The binder covers a patch of a gammaproteobacterial thermonuclease family protein where a helix lies beside a short strand. The helix offers a glutamine, small side chains and a tyrosine ring, while the strand offers valines, an arginine and backbone groups available for hydrogen bonding. The binder is a nanobody of 126 residues, numbered sequentially along the chain rather than by an antibody scheme. All structures and outcomes here are computed predictions, and only experiments could confirm them.

Target sequence: MCTVAGHLPGRVVRVLDGDRIVIDQRGVQTQVALAGIDAPELNQPWGQTAAAELYRTLGGAFVVVETATGNRNGVYGRIVFESRDIALDLLRLGLAWSTEPRDPGDARPHPYNVAEESARAARRGLWSDPTPIPPWEWRRHGPDAAD

Starting nanobody: QVQLVESGGGLVQAGGSLRLSCAASGRTLGLVTRGWFRQAPGKEREIVGAINWFNGNTYYADSVRGRVTISRDYAQNTVYLQMNSLKPEDTAVYYCAAKNTFEFELGTEPEDYDYWGQGTQVTVSS

Backbone model:
Amino acid sequence: MCTVAGHLPGRVVRVLDGDRIVIDQRGVQTQVALAGIDAPELNQPWGQTAAAELYRTLGGAFVVVETATGNRNGVYGRIVFESRDIALDLLRLGLAWSTEPRDPGDARPHPYNVAEESARAARRGLWSDPTPIPPWEWRRHGPDAAD
Amino acid sequence: QVQLVESGGGLVQAGGSLRLSCAASGRTLGLVTRGWFRQAPGKEREIVGAINWFNGNTYYADSVRGRVTISRDYAQNTVYLQMNSLKPEDTAVYYCAAKNTFEFELGTEPEDYDYWGQGTQVTVSS
Repeated sequence: MCTVAGHLPGRVVRVLDGDRIVIDQRGVQTQVALAGIDAPELNQPWGQTAAAELYRTLGGAFVVVETATGNRNGVYGRIVFESRDIALDLLRLGLAWSTEPRDPGDARPHPYNVAEESARAARRGLWSDPTPIPPWEWRRHGPDAAD
Repeated sequence: QVQLVESGGGLVQAGGSLRLSCAASGRTLGLVTRGWFRQAPGKEREIVGAINWFNGNTYYADSVRGRVTISRDYAQNTVYLQMNSLKPEDTAVYYCAAKNTFEFELGTEPEDYDYWGQGTQVTVSS
């Protein structure tokens, strides 16, 4: 796994869904996916709510995306905004799933997994539904699925 | 489904004031830009103004700047167009519109907007 951290600055110009945005740097637009989470699709229950929360939180701000790869056509990255990890906030609100590995024997679970479990325990957001459909399942069988 | 319903149109004397309302219903969370357009007889639909639902930023067309104010009421899911110092040239059908795209730029062209109300007539007599 490559551990080279990149930094991609830009102004948020569009939120595509609860875990993807577009940033603009001097006219060059880059799609950024929030690493470590998967939010409901826009046409999925809670999808509009997750996108709206991301939109409200970022507010068209200038951000610096911390990337694991240097590809400018589309990147996975982490955004810390006003001292808050944005993906972590979404997990705590019950607006995304963590995609970090889970190991029941791990003495130090990833903070994203902890945040998701906290949202589940409090029945926040999508966890108020007893059987929420995760986005990877929605993409396979939902309205957007290829035949 | 999204529905936009305008109200408050009518006949008003030149120099008068009128407040239009646009109530939104249905799946409205993604309606981040809401706007007012108007169309006078024989003319193309033109923007009057727009507001970002979340941050409150506004745009007003030059022809109405200083005479109109757009405001929002979160609880009623409603935007208002307050028009003052009305002129006969303001006579038109006024339309409420909304963008269902999480963008931060306000749209000023009719093709930027996804949903439209049925319109309400405003007539300003001299």

The nanobody reaches the patch with its three binding loops. Leu29 and Val32 of CDR1 and Asn52 and Phe54 of CDR2 meet the helix, while CDR3 residues 101 to 104 span strand and helix. Each mutant is built on the baseline, meaning the best design so far, and compared with it. Replacements are always in the nanobody.

What does Gly30→Ala do in CDR1? By the model, the mutant is about as likely to bind as the baseline, which stays. Glycine only grazes the target's Gln48, and alanine does the same. The nanobody's Phe54 loses its contact with target Ala52, at no evident cost.

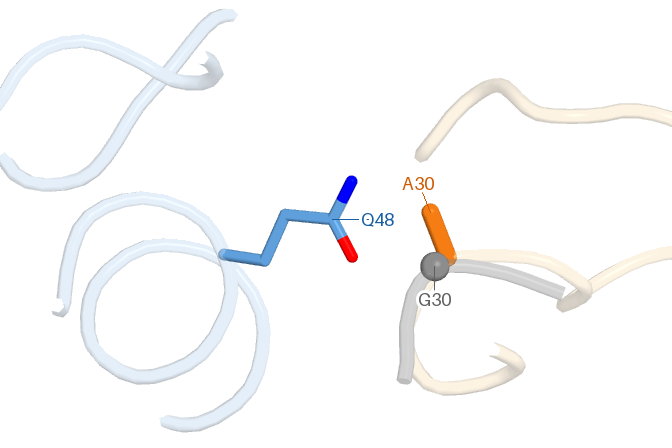
Gly30→Ala beside target Gln48, with the old side chain in gray, the new one in orange and the target's residues in blue. Only one of the repeated predictions is pictured each time, with dashes for its possible hydrogen bonds; the discussion ignores those that don't recur across predictions.

How does Asn52→Asp fare in CDR2? It is far less likely to bind, by the model. Asn52 forms a hydrogen bond with the target's Tyr55, whereas the mutant has no reliable docked position. Aspartate keeps the shape but adds a charge and lacks the amide's hydrogen donor, which may unsettle this arrangement.

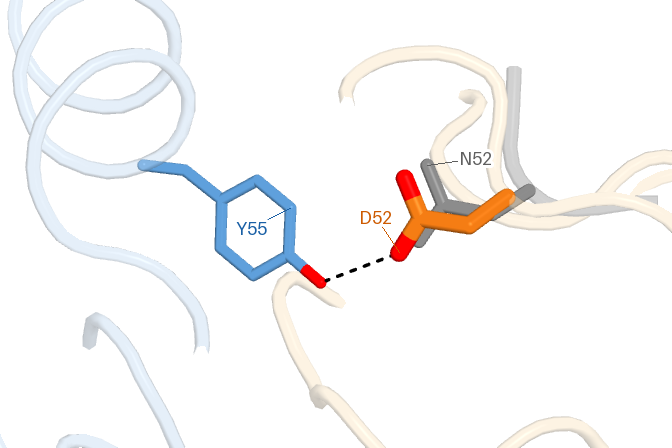
Asn52→Asp with target Tyr55.

What about Asn100→Gln in CDR3? The predicted chance of binding falls sharply. Asn100 makes no lasting contact with the target, yet one extra methylene leaves the model unable to place the nanobody with any certainty. Contacts do not explain this, though the asparagine may help shape the loop.

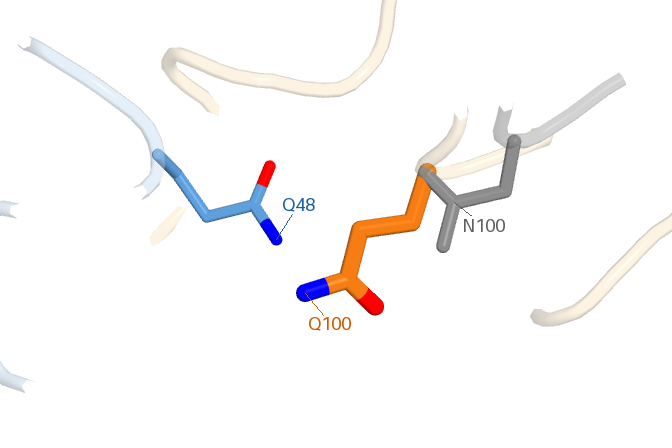
Asn100→Gln with target Gln48.

What follows from Gly30→Ser + Glu103→Gln? The model makes this mutant much less likely to bind and finds no dependable placement for it. In the baseline, Gly30 skims target Gln48, while Glu103 of CDR3 rests against target Arg14, forms a salt bridge with it, and hydrogen-bonds through its backbone to Tyr55. Losing the negative charge is a plausible cause, but the replacements are not tested separately.

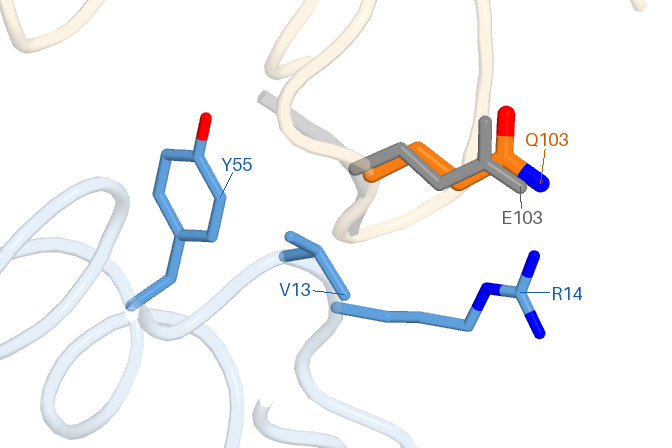
Glu103→Gln with target Val13, Arg14 and Tyr55.

How does Gly30→Ile compare? Binding becomes less likely, by the model. Isoleucine brushes the target's Leu42 as well as Gln48 but settles against neither. Since alanine is tolerated here, the larger, branched side chain may constrain CDR1 while gaining little in return.

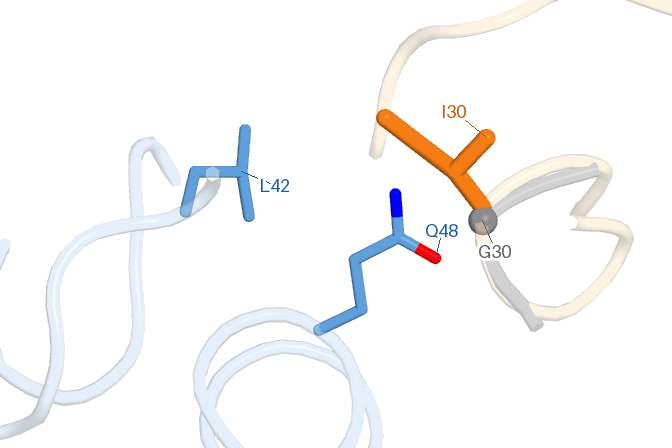
Gly30→Ile with target Leu42 and Gln48.

What happens with Phe54→Val + Phe104→Leu? The predicted likelihood of binding is essentially unchanged, and the starting design remains the baseline. Valine at 54 keeps the contact with target Tyr55 but gives up Ala52. In CDR3, Phe104 touches target Val12, Val13, Tyr55, Gly59 and Gly60, while leucine keeps Val13 and Gly60, along with the backbone hydrogen bond to Val13. The replacements could both be neutral, or they could offset each other.

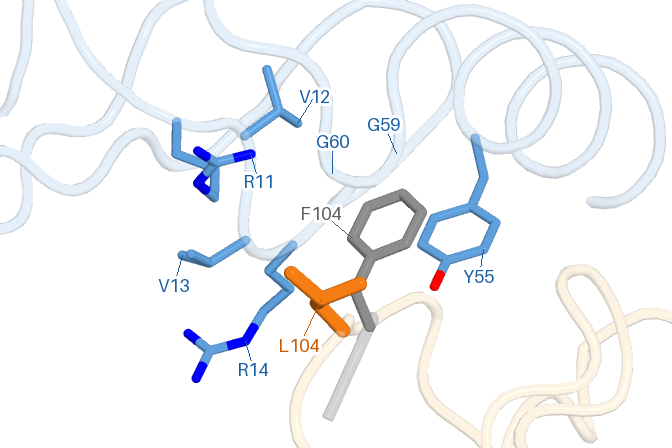
Phe104→Leu with target residues including Val12, Val13, Tyr55, Gly59 and Gly60.

Where does Phe54→Tyr + Phe102→Val lead? This mutant is far less likely to bind, by the model, and its position on the target is uncertain. In the baseline, Phe54 lies against target Ala52 and Tyr55. Phe102 of CDR3 sits among target Val15, Ala51, Ala52 and Tyr55, its backbone hydrogen-bonded to that of Val15. Valine may be too small for that space, although this pair alone cannot assign the loss.

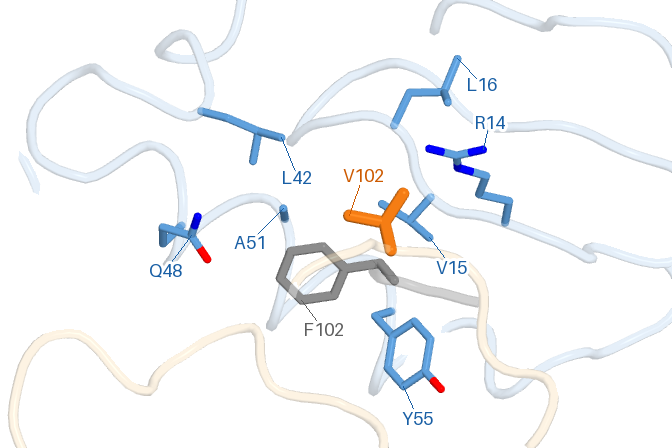
Phe102→Val laid onto the baseline's pose, with target residues including Val15, Ala51 and Tyr55.

What does Phe104→Leu do alone? The model rates it more likely to bind, and it becomes the baseline. Leucine again keeps the backbone bond to target Val13 and lies against Val13 and Gly60, giving up the ring's wider reach. A smaller, flexible hydrophobic side chain may sit more comfortably at this strand edge. The result also suggests that Phe54→Val cancelled the benefit in the earlier pair.

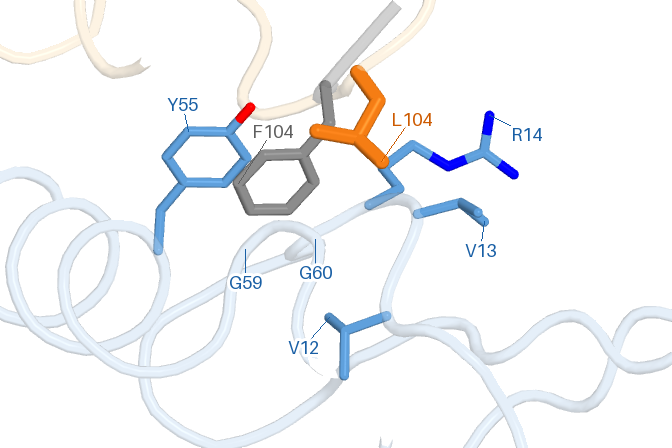
Phe104→Leu with target Val12, Val13, Arg14, Tyr55, Gly59 and Gly60.

What is the effect of Phe102→Tyr? Binding is predicted to be about as likely as before, so phenylalanine stays. Tyrosine preserves the contacts with target Val15, Ala51, Ala52 and Tyr55 and adds hydrogen bonds to Gln48, including its backbone. These may simply repay the cost of taking a hydroxyl group out of water.

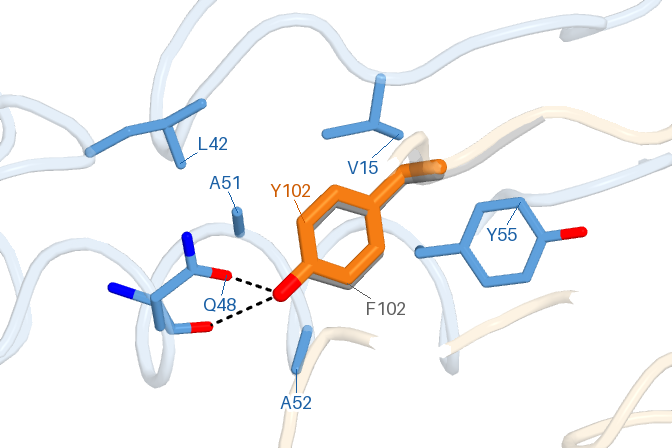
Phe102→Tyr with target Val15, Leu42, Gln48, Ala51, Ala52 and Tyr55.

And Phe54→Tyr by itself? This mutant is more likely to bind, by the model, and the replacement is carried forward alongside Leu104. In the outgoing baseline, Phe54 touches target Tyr55 and Arg56, whereas tyrosine rests on Tyr55 alone, so contacts do not account for the gain. The result does point toward Phe102→Val as the trouble in the earlier pair, although that was built on a different baseline.

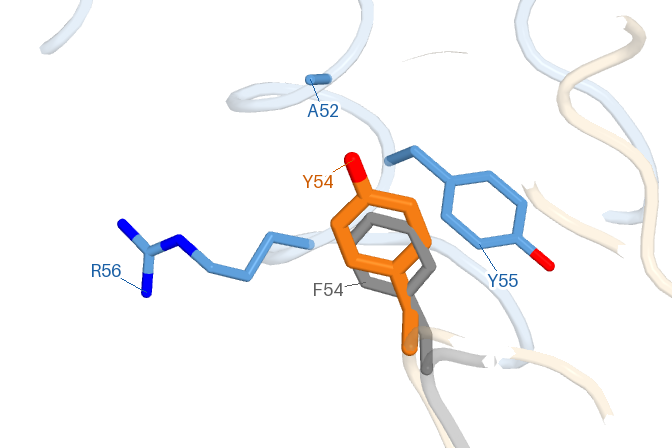
Phe54→Tyr with target Ala52, Tyr55 and Arg56.

How does Asn52→Asp behave now that Tyr54 and Leu104 are present? By the model, it is neither more nor less likely to bind, and it is not kept. The nanobody docks differently, however, with Asp52 forming a salt bridge to target Arg124 in place of asparagine's hydrogen bond to Tyr55. The tie therefore does not show that aspartate suits the original site.

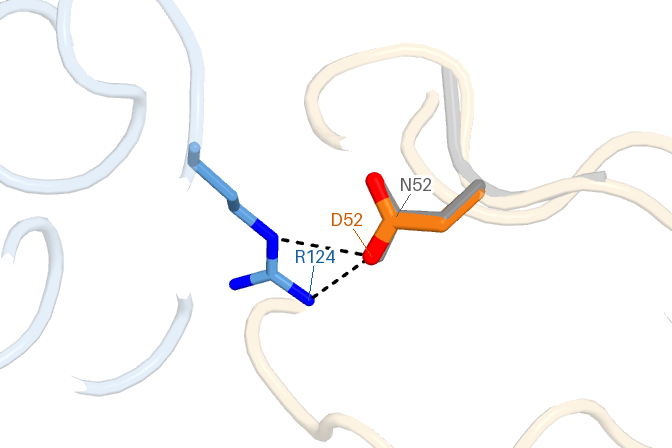
Asn52→Asp with target Arg124, the baseline nanobody laid onto the new pose.

What comes of Leu104→Asp? The modelled likelihood of binding drops steeply. Leucine in this baseline lies against target Val13, Tyr55 and Gly60 and holds the backbone bond to Val13. With aspartate, the nanobody shifts to another pose, where the new side chain pairs with target Arg124. A charge is probably a poor match for the largely nonpolar spot that leucine occupies.

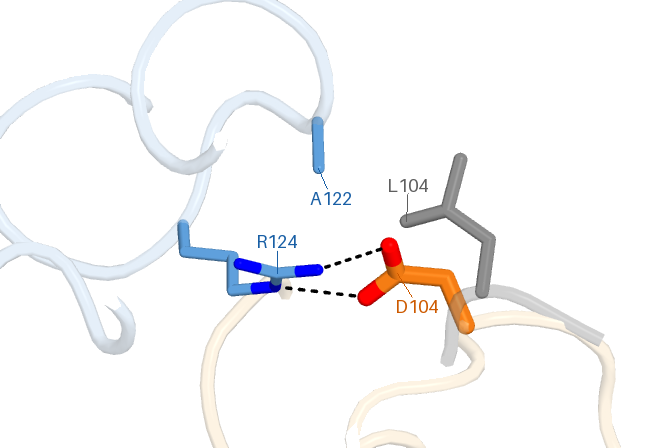
Leu104→Asp with target Ala122 and Arg124, the baseline nanobody laid onto the new pose.

What about Arg27→His + Tyr54→Phe? Together they leave the nanobody less likely to bind, by the model. Arg27 of CDR1 lightly touches target Leu42 and Gln48, while histidine keeps no consistent contact. Phenylalanine at 54 reaches Ala52 and Arg56 as well as Tyr55, but it undoes an earlier gain, which probably explains at least part of the loss. The share due to histidine is unknown.

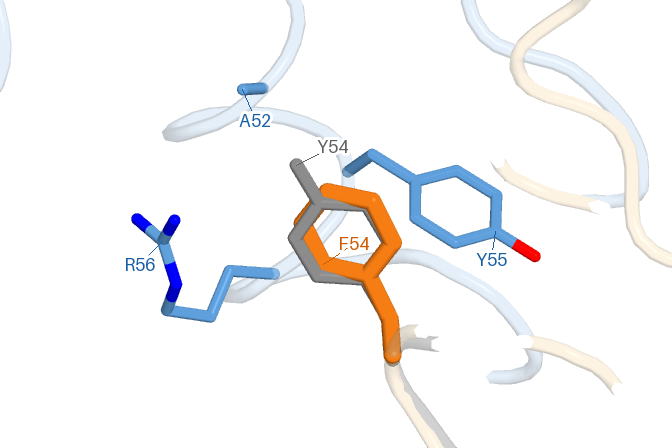
Tyr54→Phe with target Ala52, Tyr55 and Arg56.

How does the model treat Asn100→Tyr? It judges binding far less likely. Asn100 just grazes target Gln48 in this baseline, and the tyrosine mutant cannot be docked reliably. Both larger residues tried here fare badly, which hints that the position matters through the shape of CDR3 more than through direct contact.

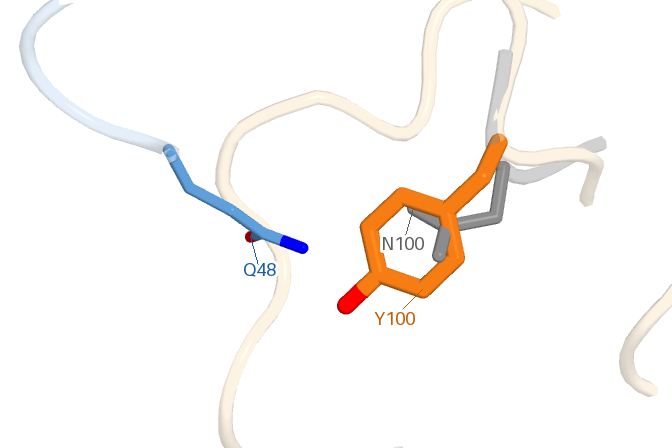
Asn100→Tyr laid onto the baseline's pose, with target Gln48.

What does Tyr54→Trp bring? The mutant is much less likely to bind, by the model. Tryptophan extends tyrosine's contact with target Tyr55 to Ala52 and Arg56, and the nanobody's Leu29 now reaches Ala52 too. These added contacts do not explain the decline, though the double ring may be awkward to accommodate beside the helix.

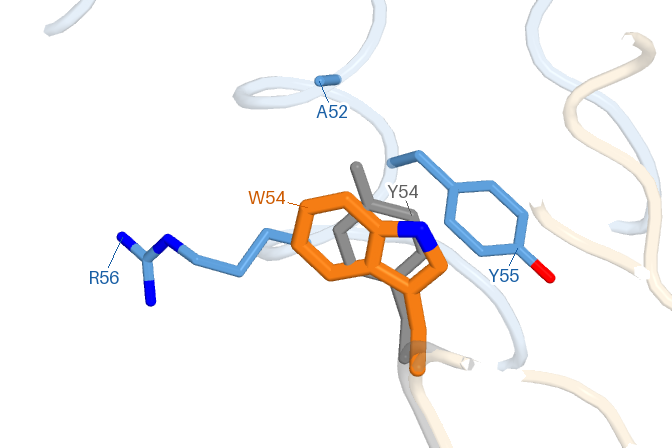
Tyr54→Trp with target Ala52, Tyr55 and Arg56.

How does Arg27→Leu + Gly30→Ala turn out? Binding is more likely, by the model, and both replacements enter the baseline. Where arginine only skims target Leu42 and Gln48, leucine sits firmly against Gln48, perhaps covering the nonpolar part of its side chain. Ala30 brushes Gln48 as glycine does. Alanine alone was neutral in the starting design, so leucine is the likelier contributor, but it is never tested on its own.

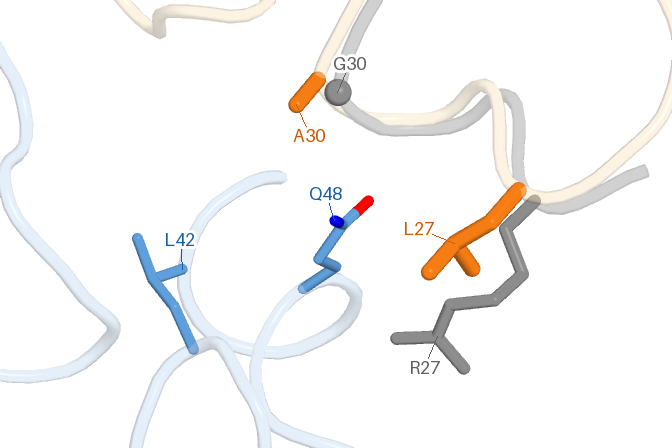
Arg27→Leu + Gly30→Ala with target Leu42 and Gln48.

What results from Leu29→Thr + Phe102→Gly? The model finds the mutant far less likely to bind and gives it no trustworthy position. In the baseline, Leu29 covers target Gln48, Thr49 and Ala52, while Phe102 fills the space among Val15, Ala51, Ala52 and Tyr55. Both replacements strip hydrophobic bulk from the interface, and glycine may also loosen CDR3, so either could be responsible.

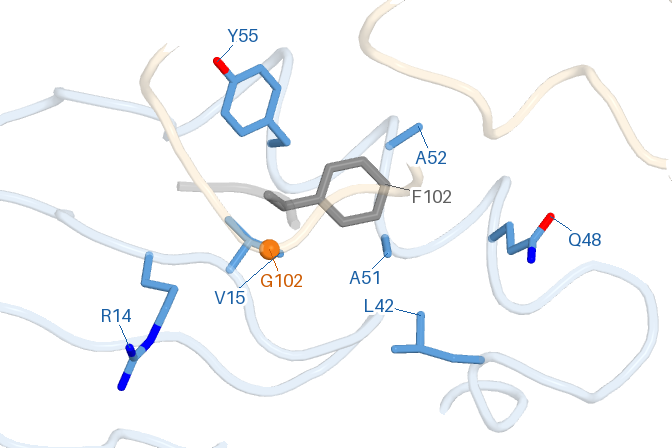
Phe102→Gly laid onto the baseline's pose, with target residues including Val15, Ala51, Ala52 and Tyr55.

The best design overall carries Arg27→Leu + Gly30→Ala + Phe54→Tyr + Phe104→Leu. By the model, it is far more likely to bind than the starting nanobody, and its interface is predicted with confidence.

Final nanobody: QVQLVESGGGLVQAGGSLRLSCAASGLTLALVTRGWFRQAPGKEREIVGAINWYNGNTYYADSVRGRVTISRDYAQNTVYLQMNSLKPEDTAVYYCAAKNTFELELGTEPEDYDYWGQGTQVTVSS

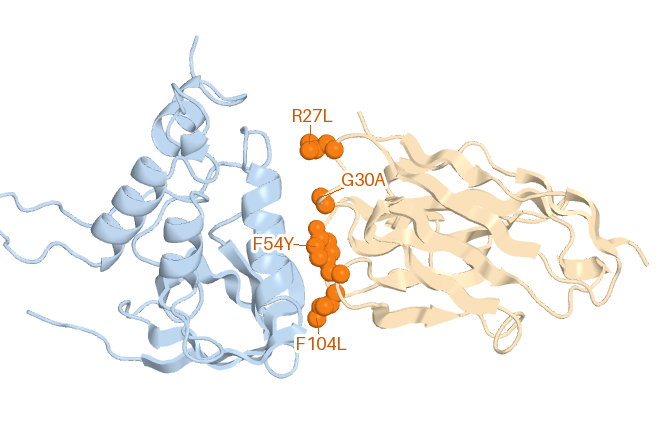
The whole final complex, with the target in pale blue, the nanobody in pale orange and the side chains that differ from the start as orange spheres.

What does this target want from a binder? The predictions favor a CDR3 that pairs its backbone with the target's strand, from nanobody position 102 to Val15 and from 104 to Val13. Phenylalanine and tyrosine serve equally at 102, between strand and helix, and leucine is preferred at 104. Thr101 and Glu103 lie against target Arg14. Glutamate is the cautious choice, although the final model no longer shows its salt bridge.

Along the helix, the predictions favor leucines at nanobody positions 27 and 29 against target Gln48, with glycine or alanine at 30. Target Tyr55 is the hub, met by the nanobody's Val32, Asn52, Tyr54, Phe102 and the backbone of Glu103.

They disfavor enlarging Asn100, isoleucine at 30, tryptophan at 54 and probably small residues at 102. Aspartate at 52 or 104 disrupts or shifts the modelled pose. Extra contacts alone are a poor guide on this surface, where side-chain size and character appear to matter more.